# Mutating an antibody Fv against a Slackia 4Fe-4S binding protein

The starting design is an antibody Fv that the model cannot place with confidence on its target, a 4Fe-4S binding protein from Slackia.

Starting design: VH: EVQLVQSGAEVKKPGSSVKVSCKASGGSFRNIPISWVRQAPGQGLEWMGGILPVLGATNYAQKFQGRVTITADESTSTAYMELSSLRSEDTAVYYCARPRSEHNPSIIWGQGTLVTVSS VL: NFMLTQPHSVSESPGKTVTISCTRSSGDIENYYVYWYQQRPGSAPTTVIYRDNKRPSGVPDRFSGSIDSSSNSASLTISGLKTEDEADYYCQSSDDGPFSRVFGGGTKLTVL

Target: MKTRRYAINAAACRGCGACAKACPRKAIKIDMGNAQINYDLCDTCGSCAAACKLRAISLKHGIWLN

Predicted starting complex, target first:
């Protein structure tokens, strides 16, 4: 159970791949020009948000079971 | 279960335009990107472009830039692809394709629309 | 821009295993999801593998997908080959642009 996770705003994402390259867990892949996070691999480090020049990735609060 | 139903076959003359429709029924529409892909006789699949309906945002393959226009109508859950300045090499089956839903990324395909361009 | 290269054709006997390769010419394939489509003559494509290695409902488990980062390639493996598997198979990945799809050239599978 997680109370925070990073999420990608599909409307803002341009599929540049910077987040995928930056992810140390290799949790992010590009799917039809949009980034997608595999939450089974993600450790919530935030490297993806830091790499995204379009600010399409933000931390969200909630309850997540994966 | 969402299905993609396309408009019927068309026969066109060189230099004209064609507009193919793709109606999504039984599922959501506005937040799901739709692609257009064509296949000439005996040839492979070729991506033409796509649209995200809620934004009207498009991206086109460079080969078709300037000749293709992709639109979407949320009120009818229908996407359209219009190809202008038709040539004989545009003879192909035209498909629409998209993820099954926002949560199921498996791709579903329309039945295809044959466009024949002949003099 | 990049290409996905597939063999033009493969053939194998019923009951055997076949593997169809899909090699990406530039950019690391591990950063982009790969899909596999089956197309029988006269029909629209259908998805047999999505997101590298997942099967849609109704696709038998003898279909599997894999990624090999060292060769920058994806593979579709069909075990227990049946005559109904005779079809064209296309891999697909994406470029950096929105909604982009790049298809491999297709592989004709013959089951003899």
């Amino acid at each position: 159970m997680k109370t925070r996770r990073y999420a990608i705003n599909a409307a803002a994402c341009r599929g540049c791949g910077a987040c995928a390259k930056a992810c140390p867990r290799k949790a992010i892949k590009i799917d039809m020009g949009n980034a997608q996070i595999n939450y089974d691999l993600c450790d919530t480090c935030g490297s993806c948000a830091a790499a995204c020049k379009l600010r399409a990735i933000s931390l969200k609060h909630g309850i997540w079971l994966n | 279960e969402v299905q993609l139903v396309q408009s019927g076959a068309e026969v066109k003359k060189p230099g004209s335009s064609v507009k193919v429709s793709c109606k999504a029924s039984g599922g959501s529409f506005r937040n799901i990107p739709i692609s257009w892909v064509r296949q000439a006789p005996g040839q492979g699949l070729e991506w033409m472009g796509g649209i995200l309906p809620v934004l009207g945002a498009t991206n086109y393959a460079q080969k078709f830039q300037g000749r293709v226009t992709i639109t979407a109508d949320e009120s009818t859950s229908t996407a359209y692809m219009e190809l202008s300045s038709l040539r004989s090499e545009d003879t192909a089956v035209y498909y629409c394709a998209r993820p099954r839903s926002e949560h199921n990324p498996s791709i579903i395909w329309g039945q295809g629309t044959l466009v024949t361009v002949s003099s | 821009n990049f290409m996905l290269t597939q063999p033009h054709s493969v053939s194998e006997s019923p009951g055997k295993t076949v593997t169809i390769s899909c090699t990406r010419s530039s950019g690391d394939i591990e950063n982009y999801y790969v899909y596999w489509y089956q197309q029988r003559p006269g029909s629209a494509p259908t998805t047999v593998i999505y997101r590298d290695n997942k099967r849609p409902s109704g696709v038998p488990d003898r279909f599997s997908g894999s990624i090999d980062s060292s060769s920058n390639s994806a593979s579709l493996t069909i075990s227990g080959l049946k005559t109904e598997d005779e079809a064209d198979y296309y891999c697909q990945s994406s470029d950096d642009g929105p909604f982009s799809r790049v298809f491999g050239g297709g592989t004709k599978l013959t089951v003899l």

All structures and outcomes here are computed predictions, and none has been checked by experiment. Binder residues carry the prefix H: for the heavy chain or L: for the light chain, while target residues have no prefix. Numbering runs sequentially along each chain and follows no antibody scheme. Each design adds one mutation to the parent, meaning the best design so far, and is compared with it.

## Design 1: L:Tyr32 to Phe

What happens when this aromatic residue in CDR-L1 loses its hydroxyl group?

Result: Predicted binding is improved. Where the parent has no reliable placement, this design settles with L:Phe32 against target Ile30. A plain hydrocarbon ring probably suits that nonpolar neighbour better, although there are no dependable earlier contacts to compare. The mutation is carried forward.

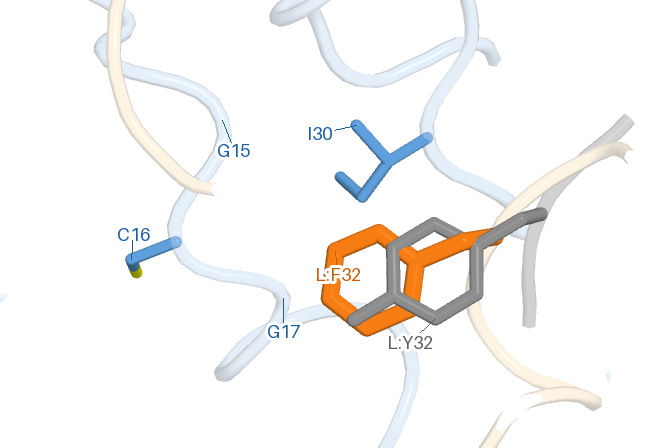
L:Tyr32 to Phe, with the old side chain in gray, the new one in orange, and target Gly15, Cys16, Gly17 and Ile30 in blue. Dashes in these pictures mark polar contacts in a single prediction; the discussion ignores those that don't recur across predictions.

## Design 2: L:Glu30 to Trp

How does a bulky aromatic group fare in place of an acid in CDR-L1?

Result: The modelled interface deteriorates, and the parent stays. L:Glu30 makes a backbone hydrogen bond to target Lys29, whereas with tryptophan the binder's whole placement becomes uncertain. The added bulk or the loss of negative charge near the lysine may be responsible.

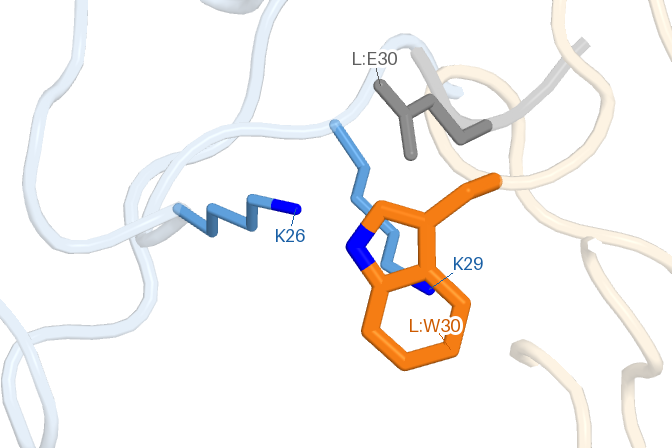
L:Glu30 to Trp, shown with target Lys26 and Lys29.

## Design 3: L:Asn31 to Tyr

What follows when the next CDR-L1 residue trades a small amide for a ring?

Result: Predicted affinity increases. L:Asn31 rests against target Ala20 and shares a backbone hydrogen bond with target Ile30. Tyrosine keeps both and also reaches target Lys21. Its broad, flat ring plausibly covers this helical patch better, since alanine and the stem of lysine both offer nonpolar surface. This design becomes the parent.

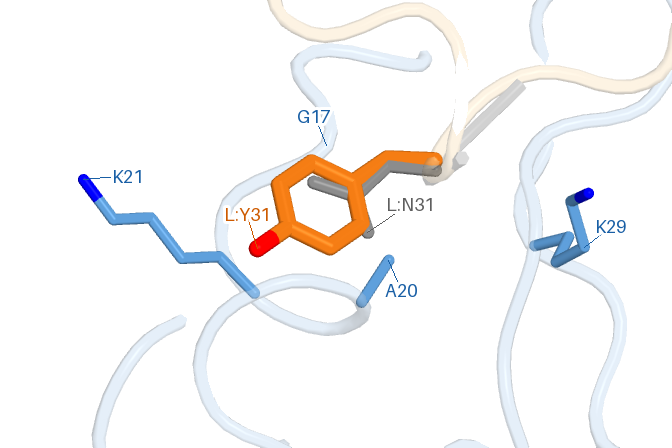
L:Asn31 to Tyr beside target Gly17, Ala20, Lys21 and Lys29.

## Design 4: L:Glu30 to Asp

Does it matter if this CDR-L1 acid is one carbon shorter?

Result: By the model, this design is less likely to bind, so L:Glu30 remains. The backbone hydrogen bond to target Lys29 gives way to a glancing contact. Charge alone is evidently not enough, and glutamate may help the loop sit where that bond can form.

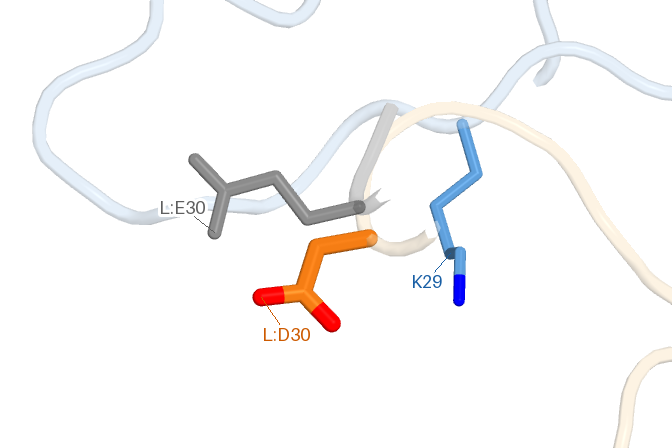
L:Glu30 to Asp next to target Lys29.

## Design 5: L:Gly97 to Ala

What does an added methyl group do at this point in CDR-L3?

Result: Predicted binding is sharply reduced, and the mutation is dropped. L:Gly97 forms a main-chain hydrogen bond with the backbone of target Arg14. Alanine loses it and only grazes target Arg14, Met32 and Gly33, while L:Asp96 comes to rest on target Gly15. The loop appears to shift at the expense of that bond, though the contacts do not show why alanine moves it.

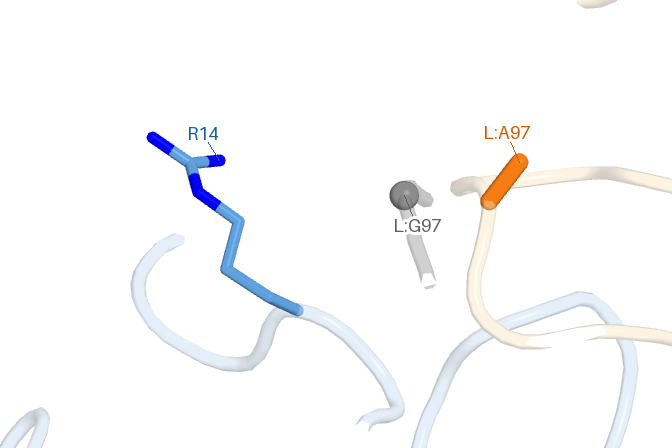
L:Gly97 to Ala, shown with target Arg14.

## Design 6: L:Ser100 to Asp

How does the design respond to an acid in place of this CDR-L3 serine?

Result: Predicted affinity decreases greatly, and the parent is retained. Serine lightly touches target Met32 and Gly33, and aspartate keeps only the faint Met32 contact. So small a change hardly explains the loss. One possibility is that a carboxylate is costly to shield from water beside a nonpolar methionine.

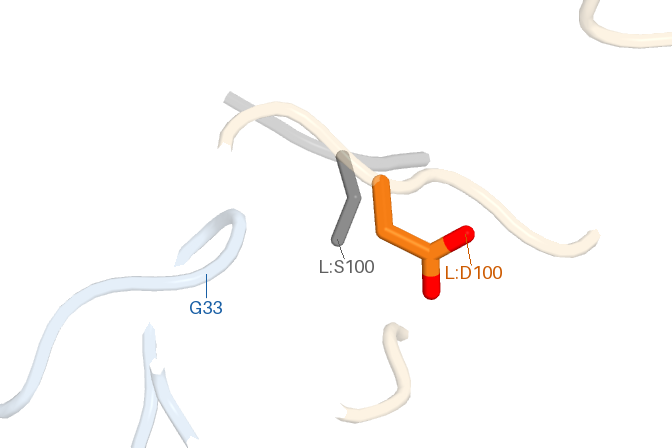
L:Ser100 to Asp near target Gly33.

## Design 7: L:Asp95 to Gly

What comes of removing an acidic side chain from CDR-L3 altogether?

Result: The modelled interface improves, making this design the new parent. Aspartate brushes target Gly15 and Gly33, while glycine brushes only Gly15, and L:Ser94 stops packing against target Met32. These contacts do not account for the gain. Glycine may let the loop relax, or the site may be better off without the charge.

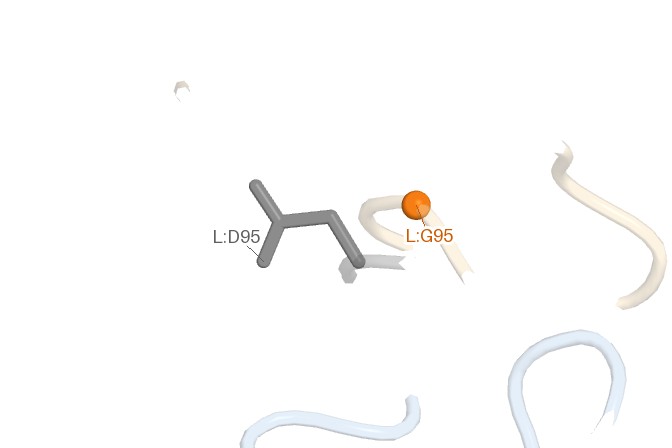
L:Asp95 to Gly, with no target residue near enough to draw.

## Design 8: H:Ile107 to Leu

Does moving a side-chain branch in CDR-H3 make a difference?

Result: Predicted binding is essentially unchanged, so the parent stays. Isoleucine just reaches target Met32, and leucine has no consistent contact with the target. That marginal touch seems to contribute little.

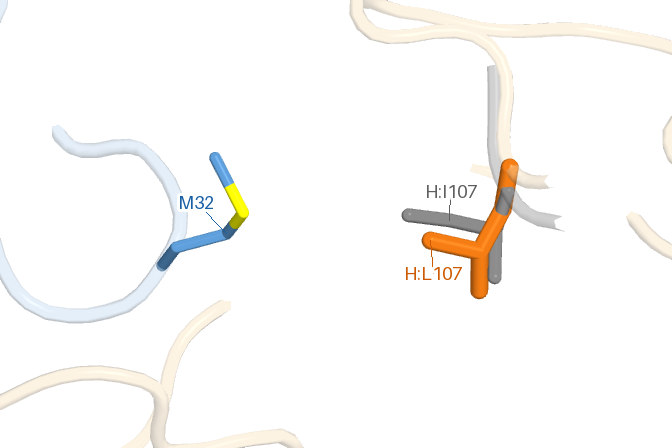
H:Ile107 to Leu, shown with target Met32.

## Design 9: L:Ser100 to Ala

What if this CDR-L3 serine gives up its hydroxyl?

Result: Predicted affinity holds about level, and the mutation is not kept. Alanine retains the light contact with target Met32 and loses the one with Gly33. Aspartate does the same with a much poorer outcome, which suggests that its penalty comes from the carboxylate and not from the missing hydroxyl.

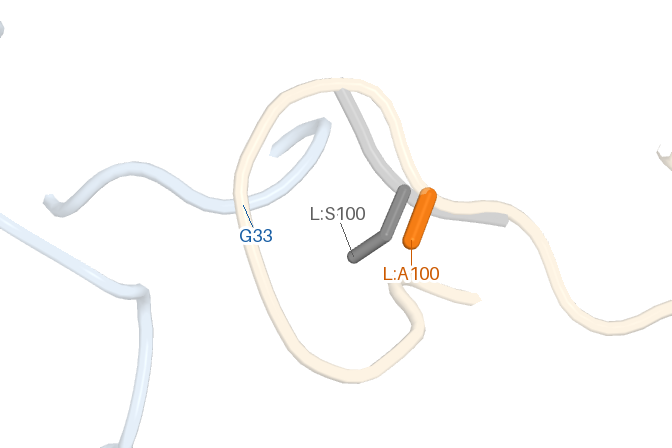
L:Ser100 to Ala beside target Gly33.

## Design 10: H:Pro99 to Arg

What is the effect of replacing a rigid CDR-H3 proline with a long, positive side chain?

Result: The model finds this design about as likely to bind as the parent, which is retained. Proline lies against target Met32, but arginine finds no lasting partner on the target. L:Gln92 now packs against Met32 and may make up the difference.

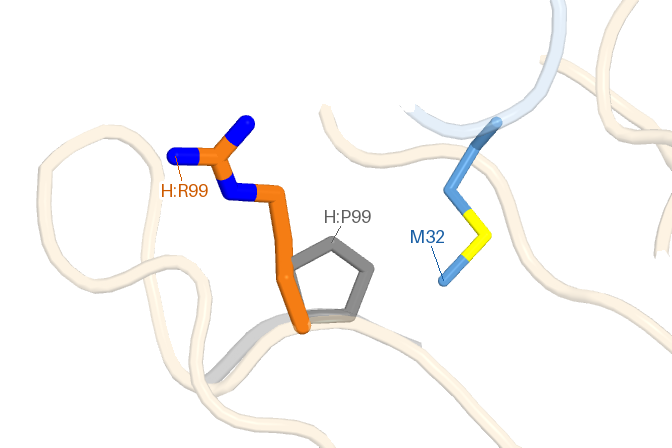
H:Pro99 to Arg, with target Met32 in view.

## Design 11: L:Arg101 to Met

How does an uncharged, flexible side chain compare with arginine in CDR-L3?

Result: The modelled interface is no better or worse overall, and L:Arg101 stays. Its packing against target Met32 fades to a slight touch with methionine, while L:Pro98 gains contact with target Arg14. These changes may offset each other, and the positive charge does not appear essential.

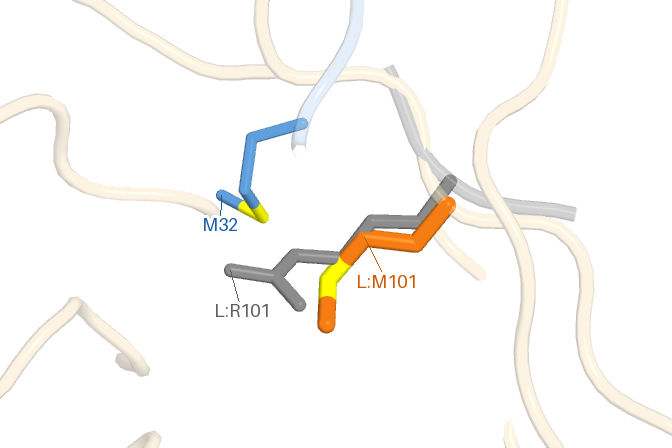
L:Arg101 to Met alongside target Met32.

## Design 12: H:Leu55 to Tyr

What does an aromatic ring do in place of this CDR-H2 leucine?

Result: There is no real change in predicted binding, and the parent stands. Neither residue makes a steady contact with the target, so the position probably lies outside the interface.

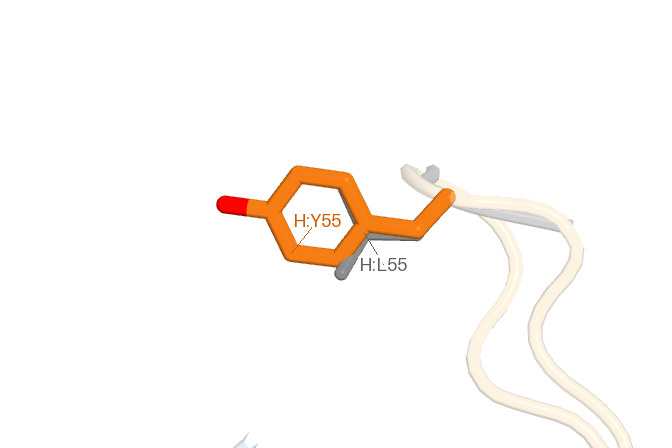
H:Leu55 to Tyr, with no target residue close enough to appear.

## Design 13: L:Gly97 to Glu

How does a long acidic side chain fare in place of this CDR-L3 glycine?

Result: Predicted affinity stays about the same, so glycine is kept. Glutamate preserves the backbone hydrogen bond with target Arg14. In addition, L:Pro98 packs against Arg14, and L:Ser94 meets target Asp31 and hydrogen bonds to the backbone of target Met32, all without net benefit. The position can therefore accept a side chain. What separates glutamate from alanine may be whether the Arg14 bond survives.

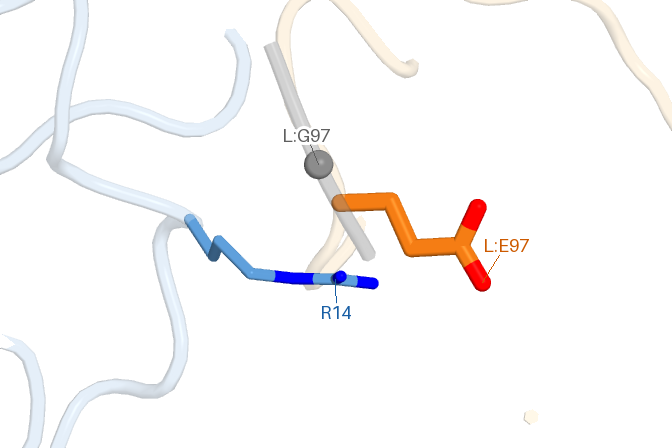
L:Gly97 to Glu next to target Arg14.

## Design 14: L:Ser100 to Thr

What happens if this CDR-L3 residue keeps its hydroxyl and gains a methyl group?

Result: Predicted binding is about unchanged, and the parent remains. Threonine skims target Met32 and Gly33 as serine does, and L:Pro98 picks up contact with target Arg14. Small neutral residues seem interchangeable here.

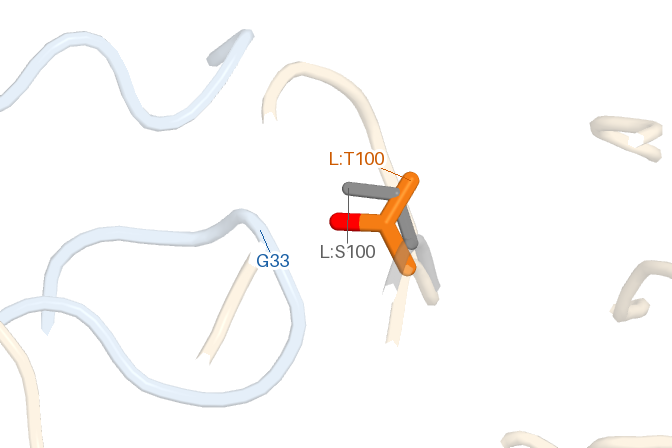
L:Ser100 to Thr near target Gly33.

## Design 15: L:Tyr31 to Gln

How does a flexible amide compare with the ring at this CDR-L1 position?

Result: Predicted binding is reduced, so tyrosine stays. Both residues lie against target Ala20 and Lys21 and keep the backbone bond with target Ile30, so the contacts alone do not explain the difference. With both asparagine and glutamine falling short of tyrosine, the aromatic surface probably matters more than simply reaching Lys21.

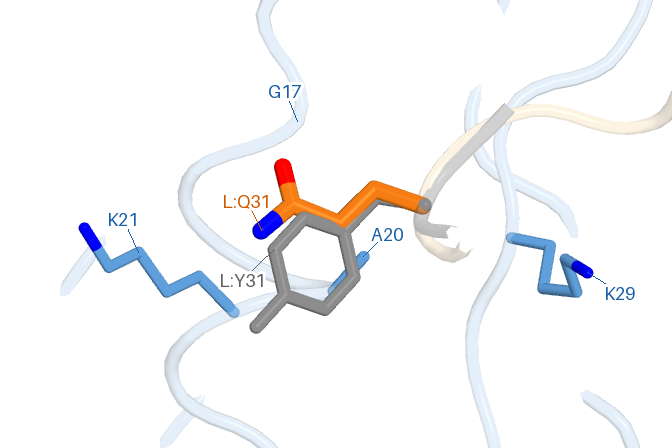
L:Tyr31 to Gln, shown with target Gly17, Ala20, Lys21 and Lys29.

## Design 16: H:Ile107 to Lys

What follows when this CDR-H3 side chain becomes longer and positively charged?

Result: By the model, binding is about as likely as before, and the mutation is not carried forward. Lysine packs against target Met32, which isoleucine only grazes, and L:Ser94 gains contact with target Asp31. The lysine forms no salt bridge with that nearby acid, which may limit what it adds.

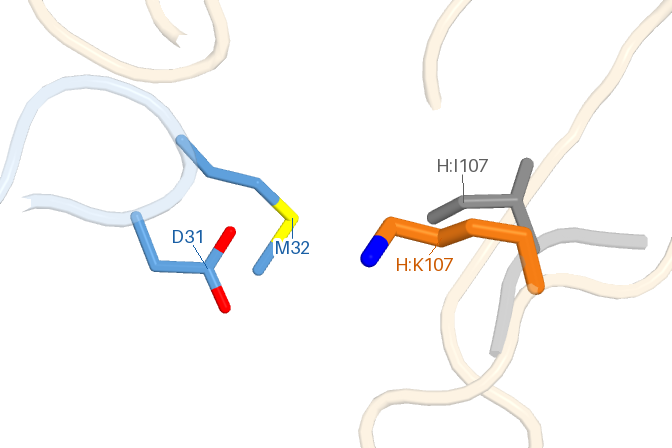
H:Ile107 to Lys beside target Asp31 and Met32.

## Design 17: H:Pro105 to Val

Does exchanging this CDR-H3 proline for a small branched residue matter?

Result: Predicted affinity is much the same, and the parent stays. Proline and valine both make only marginal contact with target Asp31, suggesting that the interface depends little on this ring.

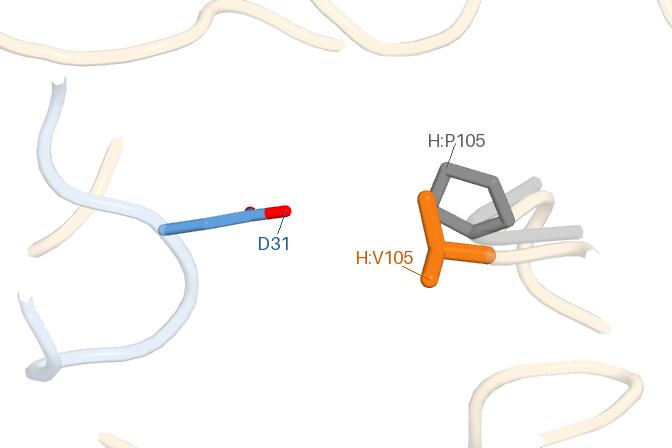
H:Pro105 to Val near target Asp31.

## The final design: L:Tyr32 to Phe, L:Asn31 to Tyr and L:Asp95 to Gly

Design 7, which carries these three mutations, is the best overall. By the model it is far more likely to bind than the starting design, and its interface is predicted with confidence.

Final design: VH: EVQLVQSGAEVKKPGSSVKVSCKASGGSFRNIPISWVRQAPGQGLEWMGGILPVLGATNYAQKFQGRVTITADESTSTAYMELSSLRSEDTAVYYCARPRSEHNPSIIWGQGTLVTVSS VL: NFMLTQPHSVSESPGKTVTISCTRSSGDIEYFYVYWYQQRPGSAPTTVIYRDNKRPSGVPDRFSGSIDSSSNSASLTISGLKTEDEADYYCQSSGDGPFSRVFGGGTKLTVL

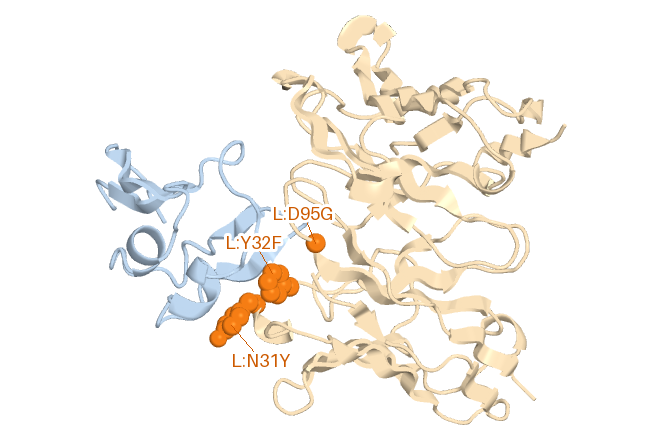
The whole final complex, with the target in pale blue, the binder in pale orange and the side chains that differ from the start as orange spheres.

## What this target wants from a binder

The predictions favor an interface led by the light chain and centred on the target strand from Lys29 to Asp31. In CDR-L1 they prefer aromatic rings: L:Tyr31 over target Ala20 and Lys21, and the nonpolar L:Phe32 against target Cys16, Gly17 and Ile30. L:Tyr33 lies against target Lys29 and Asp31 and, like L:Tyr31, pairs its backbone with that of target Ile30. Glutamate is the best residue tried at L:30, where it keeps the backbone bond to target Lys29.

The strand's charges have matching partners in the model, although no mutation tests them. L:Asp52 forms a salt bridge with target Lys29, and L:Arg51 forms one with target Asp31, which also hydrogen bonds to L:Tyr35.

CDR-L3 holds the target's backbone through hydrogen bonds from L:Gly97 to Arg14, L:Phe99 to Met32 and L:Ser94 to Gly33. Here the predictions favor glycine over aspartate at L:95, glycine or glutamate at L:97, and a small neutral residue at L:100. H:Pro99 and L:Arg101 rest against target Met32, but each tolerates the replacement tried, and none of the heavy-chain mutations shifts predicted binding appreciably.

The predictions weigh most heavily against alanine at L:97 and aspartate at L:100. They also disfavor tryptophan or aspartate at L:30, an amide side chain at L:31 and tyrosine at L:32.